Nanobody mutations against the mRNA interferase MazF

The surface this nanobody covers on MazF, from Piscirickettsia salmonis, has two parts: a loop bearing proline and aromatic side chains, and a C-terminal helix that mixes charged and hydrophobic residues. All structures and effects described here come from computation, not from experiment.

Target sequence: MNKVPERGDIIFLSLDPTLGSEQRGNRPFLVLTSKPYNLKVGLVTGCPVTSKIKGYPFEVELPKNNSVHGAVLVNQLTTKDFRARGWNHADKLDKKSLERVQGLIDVMLKG

Starting nanobody: DVQLVESGGGLVQAGGSLRLSCAASGFTYRISYNYWGRQAPGKGREWVSDIIVSINFIYYASSVKGRFTISRDNAKNTLYLQMNNLKPEDTALYYCVKFLHDGGELQSVWGQGTQVTVSS

Modelled complex:
Amino acid sequence: MNKVPERGDIIFLSLDPTLGSEQRGNRPFLVLTSKPYNLKVGLVTGCPVTSKIKGYPFEVELPKNNSVHGAVLVNQLTTKDFRARGWNHADKLDKKSLERVQGLIDVMLKG
Amino acid sequence: DVQLVESGGGLVQAGGSLRLSCAASGFTYRISYNYWGRQAPGKGREWVSDIIVSINFIYYASSVKGRFTISRDNAKNTLYLQMNNLKPEDTALYYCVKFLHDGGELQSVWGQGTQVTVSS
């Protein structure tokens, strides 16, 4: 039974083979869409994680005890096809940090 | 048109307290997000605390949790940061940011900051 990314997972997605090896998609990706949705559509929506923290409000720093380090870029919401390229699990974001990410997305989208 | 002015900084001995204010002036429609950050010499910017209004949640950086309290007074359009048990590592320029919504357009407004210096 194939695993499906779920909300709160931090994953690595494999690069599109049309991009060179330097574009292997090295930024971790925080999944925000639910497992049932992701399974049904073959997509995940979420935000990339950057190691280049600049201290701006749309940056949500991962807890220091996570294995993946950096900050979620909340203003870079995007959708990725996890079936076409494959993926692997790297970490899980705690509930409180995930609520903060969702709240900032709500500020950005709801006006 | 909207300006943020921080106040309440100063020199304080370790263990002391300060209360910072961030007053908004000018015309504002709706504030959805309130944020305190700080920048110490030789360091990058660091998030301290924020309020996400839509979910009525308050968050703190681990380095200040239990010592700092964020609050707001909507009638005065003022954001506060109560800082207790101050430590020399809290020395920084403290600044506020607010997100405003005007007819669906999101705007961020940044204050210039107020200096906090904690002596040992």

Residues are numbered sequentially along each chain, not by an antibody scheme. Each candidate mutates the baseline, the best nanobody so far, and is compared with it.

1. If tyrosine 59 is changed to arginine, is the result a stronger or weaker binder? Far weaker, by prediction. This CDR2 tyrosine lies against the target's Lys96 and Arg100, and the mutant cannot be placed reliably. A positive charge probably suits those two basic neighbours poorly.

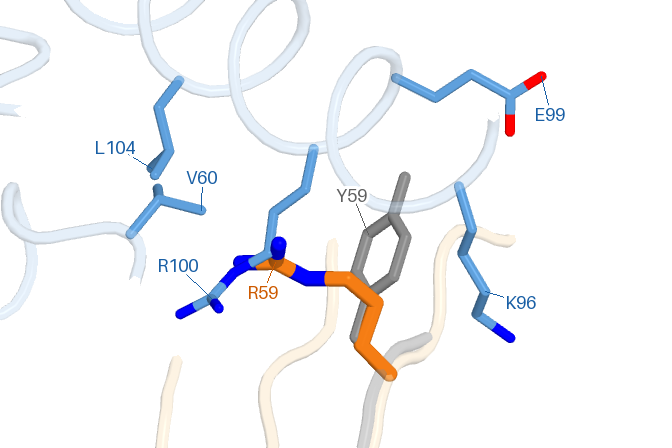
Tyrosine 59 (gray) to arginine (orange), overlaid on the baseline pose, with target residues including Lys96, Glu99 and Arg100 in blue. The close-ups each come from a single predicted structure, whose polar contacts are dashed; a bond that most other predictions lack is treated as absent in the text.

2. With a budget only for improved binding, does tyrosine 59 to tryptophan plus leucine 106 to tryptophan qualify? It doesn't; predicted binding drops sharply, with no dependable pose. Binder Tyr59 rests on the helix, while Leu106 in CDR3 grazes target Val107 and Met108. Either larger side chain might crowd the interface, but their effects cannot be separated.

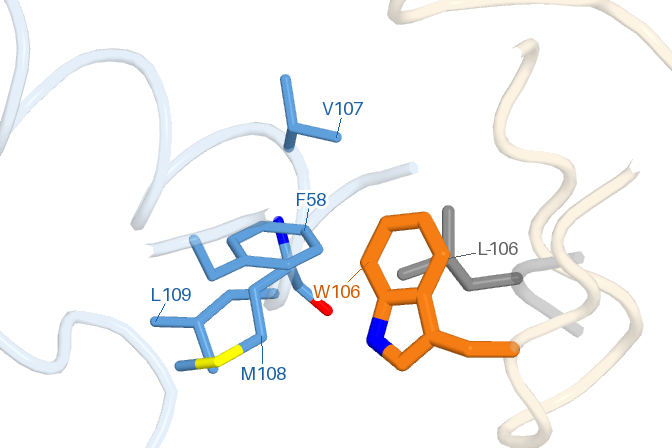
Leucine 106 to tryptophan, with target Phe58, Val107 and Met108.

3. Could serine 32 to proline with leucine 100 to phenylalanine give a tighter hold? Yes, a tighter hold is predicted, and both mutations enter the baseline. Position 32 in CDR1 touches target Val107 before and after, and position 100 in CDR3 has no lasting contact either way. Elsewhere, binder Tyr33 gains target Phe58, and binder His101 hydrogen-bonds to the backbone of target Val107. The loops may settle differently, though neither mutation can take the credit alone.

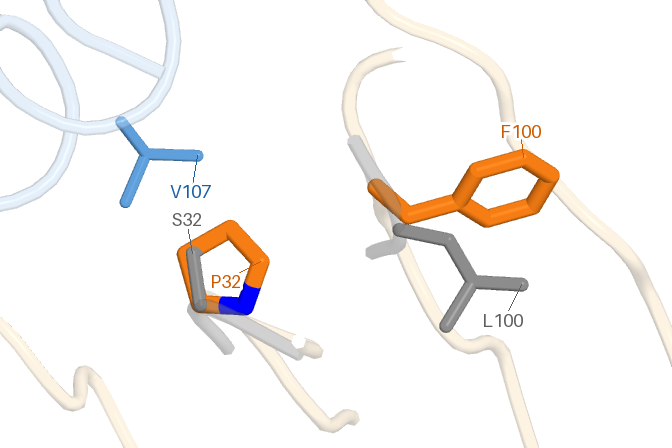
Serine 32 to proline and leucine 100 to phenylalanine, with target Val107.

4. Would the nanobody bind better or worse after changing asparagine 34 to glutamate? Worse, in the model. Neither side chain at this CDR1 position steadily touches MazF. However, binder Tyr33 loses target Phe58, and binder Tyr35 loses target Gly55 and Tyr56, suggesting that glutamate disturbs its neighbours.

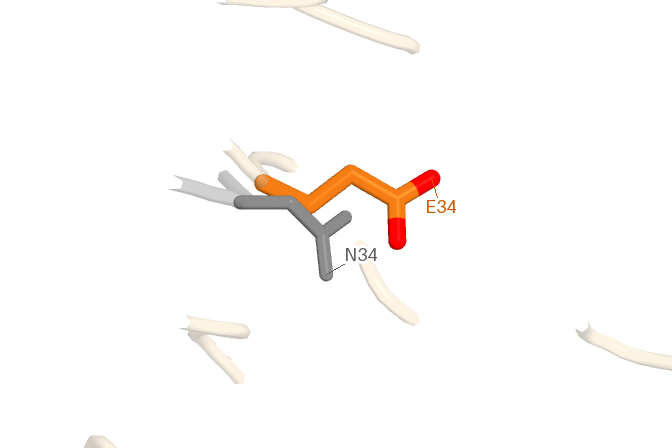
Asparagine 34 to glutamate, with no target residue near enough to draw.

5. If tyrosine 59 is changed to arginine in the current baseline, is the binder stronger or weaker? Again, it is predicted to be much weaker. The ring that meets target Lys96 and Arg100 is gone and no trustworthy pose emerges, consistent with the same charge repulsion.

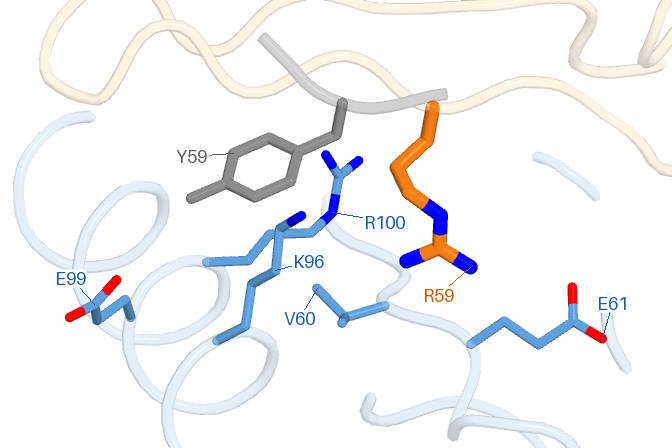
Tyrosine 59 to arginine, with target Lys96, Glu99 and Arg100.

6. Does isoleucine 52 to methionine qualify as an improvement? It doesn't; computed binding goes down. Both side chains reach from CDR2 to target Arg100, Gly103 and Leu104, but packing elsewhere is lost, including binder Trp110 against target Tyr56. The stiffer, branched isoleucine may seat the nanobody better.

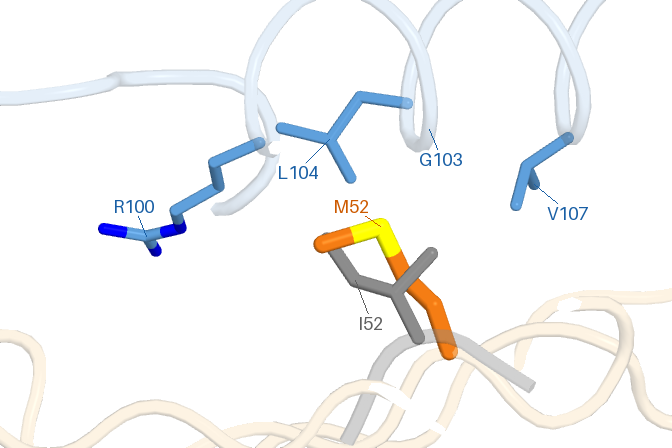
Isoleucine 52 to methionine, with target Arg100, Gly103 and Leu104.

7. Could tyrosine 33 to methionine tighten the hold? No, a far looser hold is expected, and the pose becomes uncertain. This CDR1 tyrosine spans the target's loop and helix, touching Pro57, Phe58, Leu104 and Val107 and hydrogen-bonding to the Phe58 backbone. Methionine has neither ring nor hydroxyl, and probably cannot form that bridge.

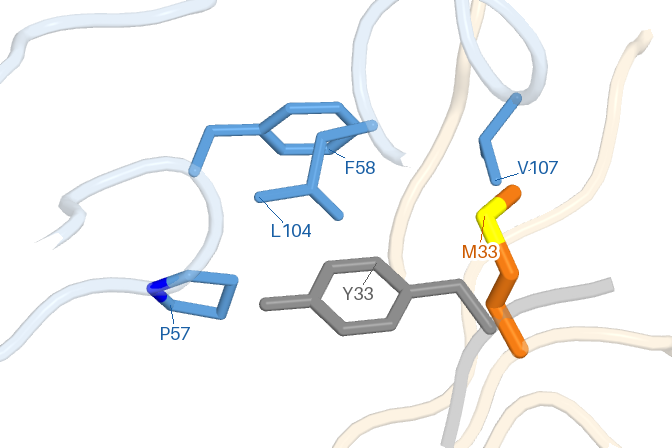
Tyrosine 33 to methionine, overlaid on the baseline pose, with target Pro57, Phe58, Leu104 and Val107.

8. Would binding be better or worse after changing serine 54 to arginine? Better, by prediction, and this candidate becomes the baseline. The CDR2 serine only brushes target Gly103 and Asp106, whereas arginine forms a salt bridge with Asp106. Binder His101 also gains a hydrogen bond to the backbone of target Lys110. These gains seem to outweigh placing arginine near that lysine's positive charge.

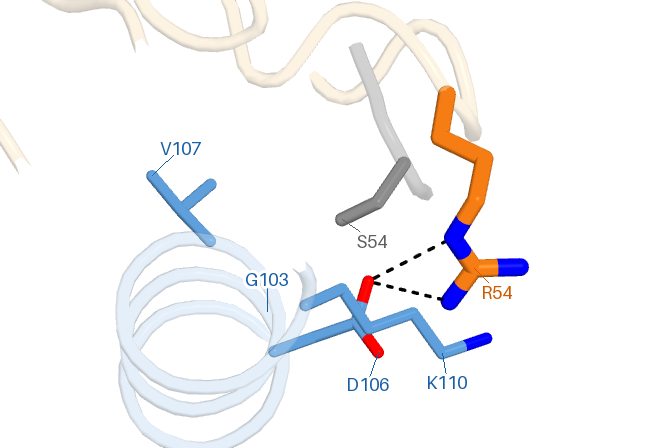
Serine 54 to arginine, with target Gly103, Asp106 and Lys110.

9. Do tyrosine 33 to tryptophan and aspartate 50 to glutamate together make a stronger or weaker binder? A far weaker one is predicted, with no settled pose. In the baseline, Tyr33 fits against target Phe58, Leu104 and Val107, and Asp50 in CDR2 forms a salt bridge with target Arg100. Both mutations preserve chemical character but add size, so either could spoil a close fit.

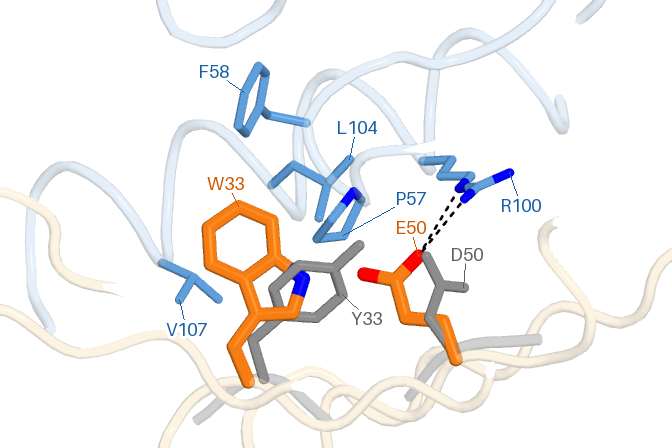
Tyrosine 33 to tryptophan and aspartate 50 to glutamate, with target Phe58, Arg100, Leu104 and Val107.

10. If only improved binders are worth making, does tyrosine 33 to arginine qualify? It doesn't; modelled binding falls steeply, and the complex has no reliable arrangement. The tyrosine's target partners, Phe58, Leu104 and Val107, are all hydrophobic, so burying a charge among them is likely to be costly.

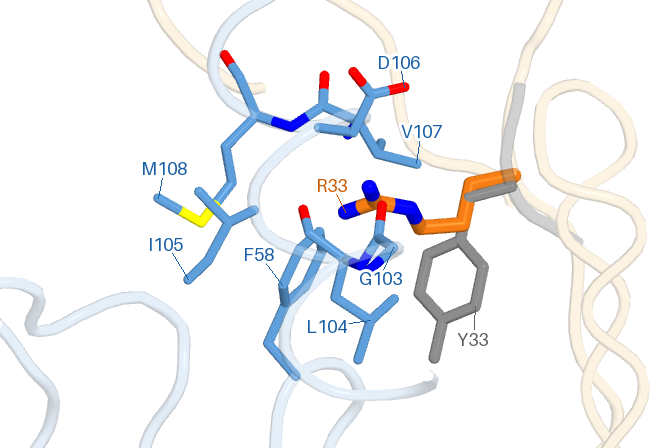
Tyrosine 33 to arginine, overlaid on the baseline pose, with target Phe58, Leu104 and Val107.

11. Could phenylalanine 99 to asparagine give a firmer grip? No, the predicted grip is much looser. The CDR3 ring covers target Pro57 and Phe58, while asparagine keeps only Phe58. Binder Arg45 and His101 also lose hydrogen bonds. A small polar side chain seems a poor match for this nonpolar patch.

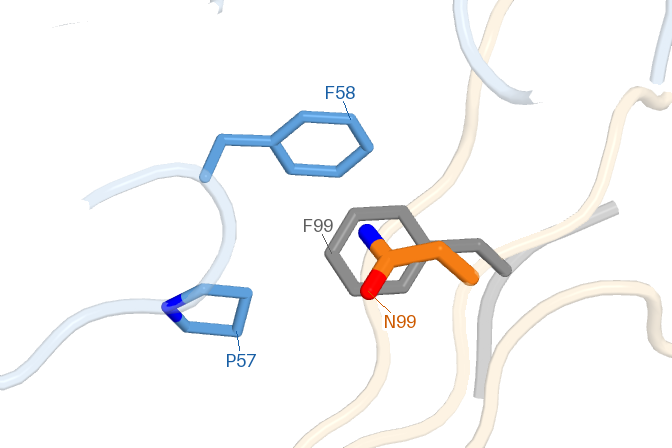
Phenylalanine 99 to asparagine, with target Pro57 and Phe58.

12. Would the nanobody bind better or worse with tyrosine 35 changed to proline? Worse, according to the prediction. This CDR1 tyrosine hydrogen-bonds to the backbone of target Gly55 and leans on the adjoining Tyr56 and Pro57. Proline keeps none of these contacts. Binder Trp47 switches from target Arg100 to the loop, apparently without making up the loss.

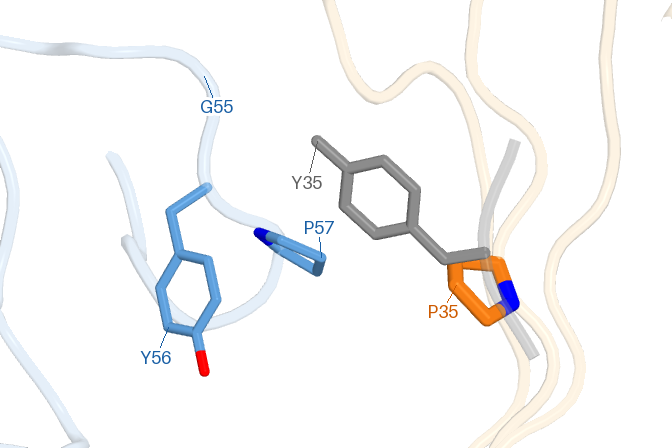
Tyrosine 35 to proline, with target Gly55, Tyr56 and Pro57.

13. With isoleucine 31 to proline and phenylalanine 57 to leucine, is the binder stronger or weaker? Neither; predicted binding is comparable, and the baseline stays. Position 31 in CDR1 has no steady target contact either way. In CDR2, leucine rests against target Glu99, which phenylalanine only skims, and binder Tyr59 gains a hydrogen bond to it. The added contacts do not explain the flat result.

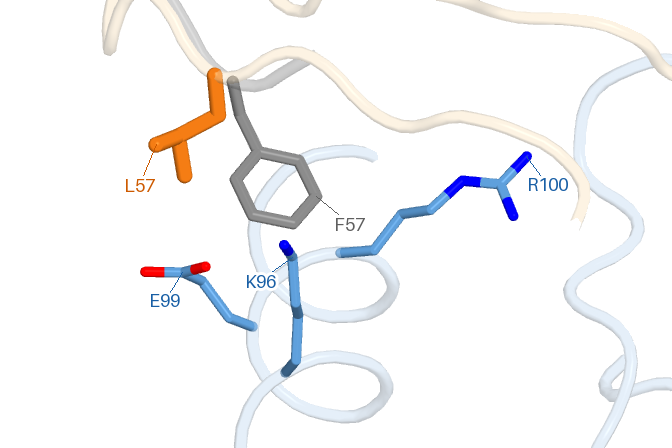
Phenylalanine 57 to leucine, with target Lys96, Glu99 and Arg100.

14. Does phenylalanine 99 to arginine earn a place in a budget reserved for better binders? It doesn't; expected binding goes far down, and no pose is convincing. As with asparagine, the likely cause is losing a hydrophobic ring against target Pro57 and Phe58.

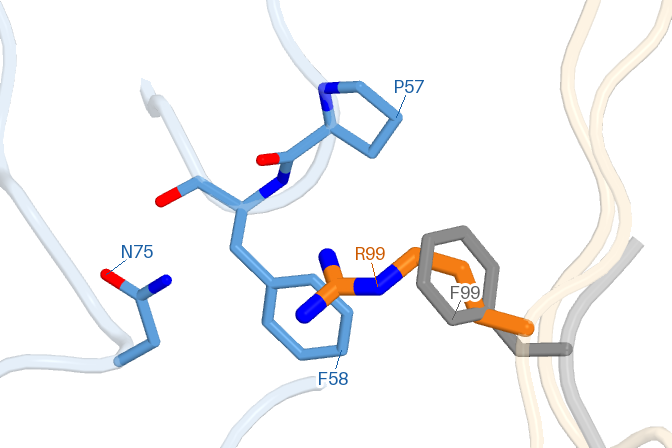
Phenylalanine 99 to arginine, overlaid on the baseline pose, with target Pro57, Phe58 and Asn75.

15. Could leucine 106 to aspartate give a tighter hold on the target? No, the computed hold is far looser, and the nanobody's placement is unclear. In this baseline the leucine nestles against target Phe58 and Met108, nonpolar company that probably disfavors a short, charged side chain.

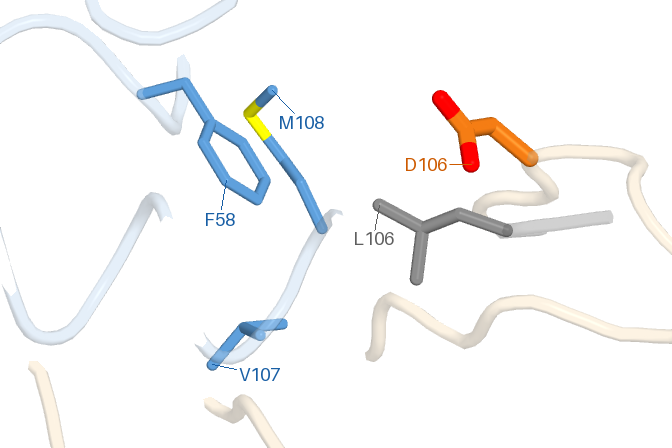
Leucine 106 to aspartate, overlaid on the baseline pose, with target Phe58, Val107 and Met108.

16. Is binding better or worse after changing phenylalanine 57 to lysine? Better, in the model, and the mutation joins the baseline. Where phenylalanine hardly reaches target Glu99, lysine lies against it and forms a salt bridge. Binder Tyr59 also gains a hydrogen bond to Glu99. That bond appears in candidate 13 without a net benefit, so charge pairing is the likelier explanation.

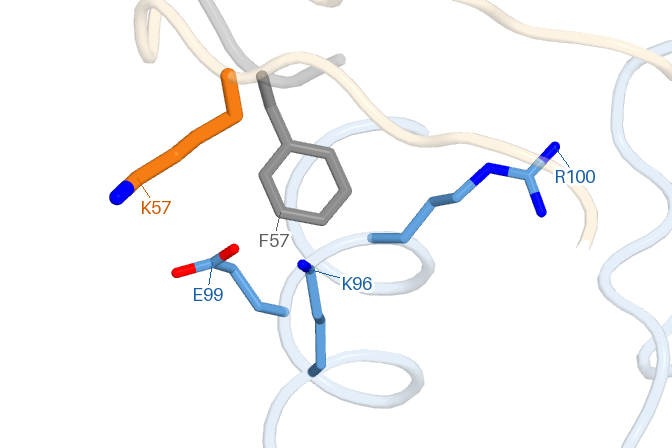
Phenylalanine 57 to lysine, with target Lys96, Glu99 and Arg100.

17. If lysine 57 is changed to tyrosine, is the result stronger or weaker? Far weaker, by prediction, so lysine stays. Tyrosine contacts target Lys96 instead of Glu99, the salt bridge disappears, and binder Tyr59 lets go of Glu99 too. This supports the inference that a positive charge suits the position.

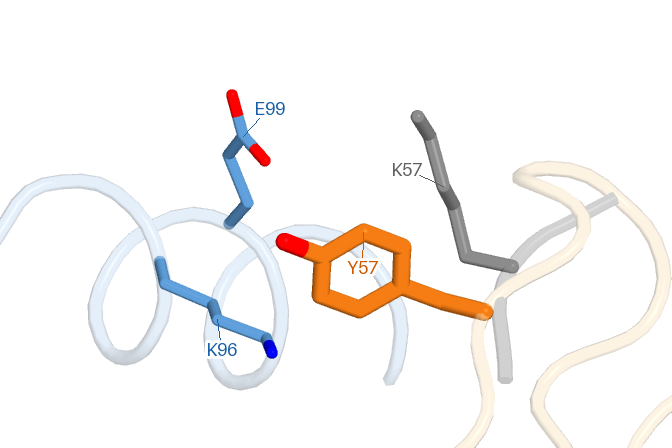
Lysine 57 to tyrosine, with target Lys96 and Glu99.

The best design overall is candidate 16, which carries serine 32 to proline, serine 54 to arginine, phenylalanine 57 to lysine and leucine 100 to phenylalanine. It is predicted to bind far better than the start, and its interface is modelled with confidence.

Final sequence: DVQLVESGGGLVQAGGSLRLSCAASGFTYRIPYNYWGRQAPGKGREWVSDIIVRINKIYYASSVKGRFTISRDNAKNTLYLQMNNLKPEDTALYYCVKFFHDGGELQSVWGQGTQVTVSS

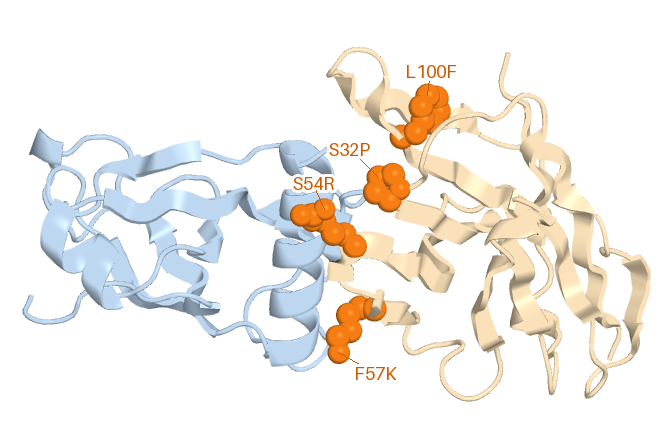
The whole final complex, with MazF pale blue, the nanobody pale orange and side chains that differ from the start as orange spheres.

What does this target want from a binder? The predictions favor aromatic and hydrophobic side chains over the MazF loop and the nonpolar face of its helix. On the nanobody, that means Tyr33 bridging the two, Tyr35 and Phe99 covering the loop, and Ile52 and Leu106 filling in alongside. Framework residues Arg45, Trp47 and Trp110 add contacts but are not varied, and Pro32 and Phe100 are supported only as a pair.

Along the helix's charged residues, the predictions favor opposite charges: binder Asp50 for target Arg100, binder Arg54 for target Asp106, and binder Lys57 for target Glu99, with the binder's Tyr59 packed nearby. They disfavor polar or charged replacements at binder positions 99 and 106, arginine at 59, methionine or arginine at 33, glutamate at 34, proline at 35, methionine at 52 and tyrosine in place of Lys57. Both candidates that enlarge two contacting side chains at once also fare poorly.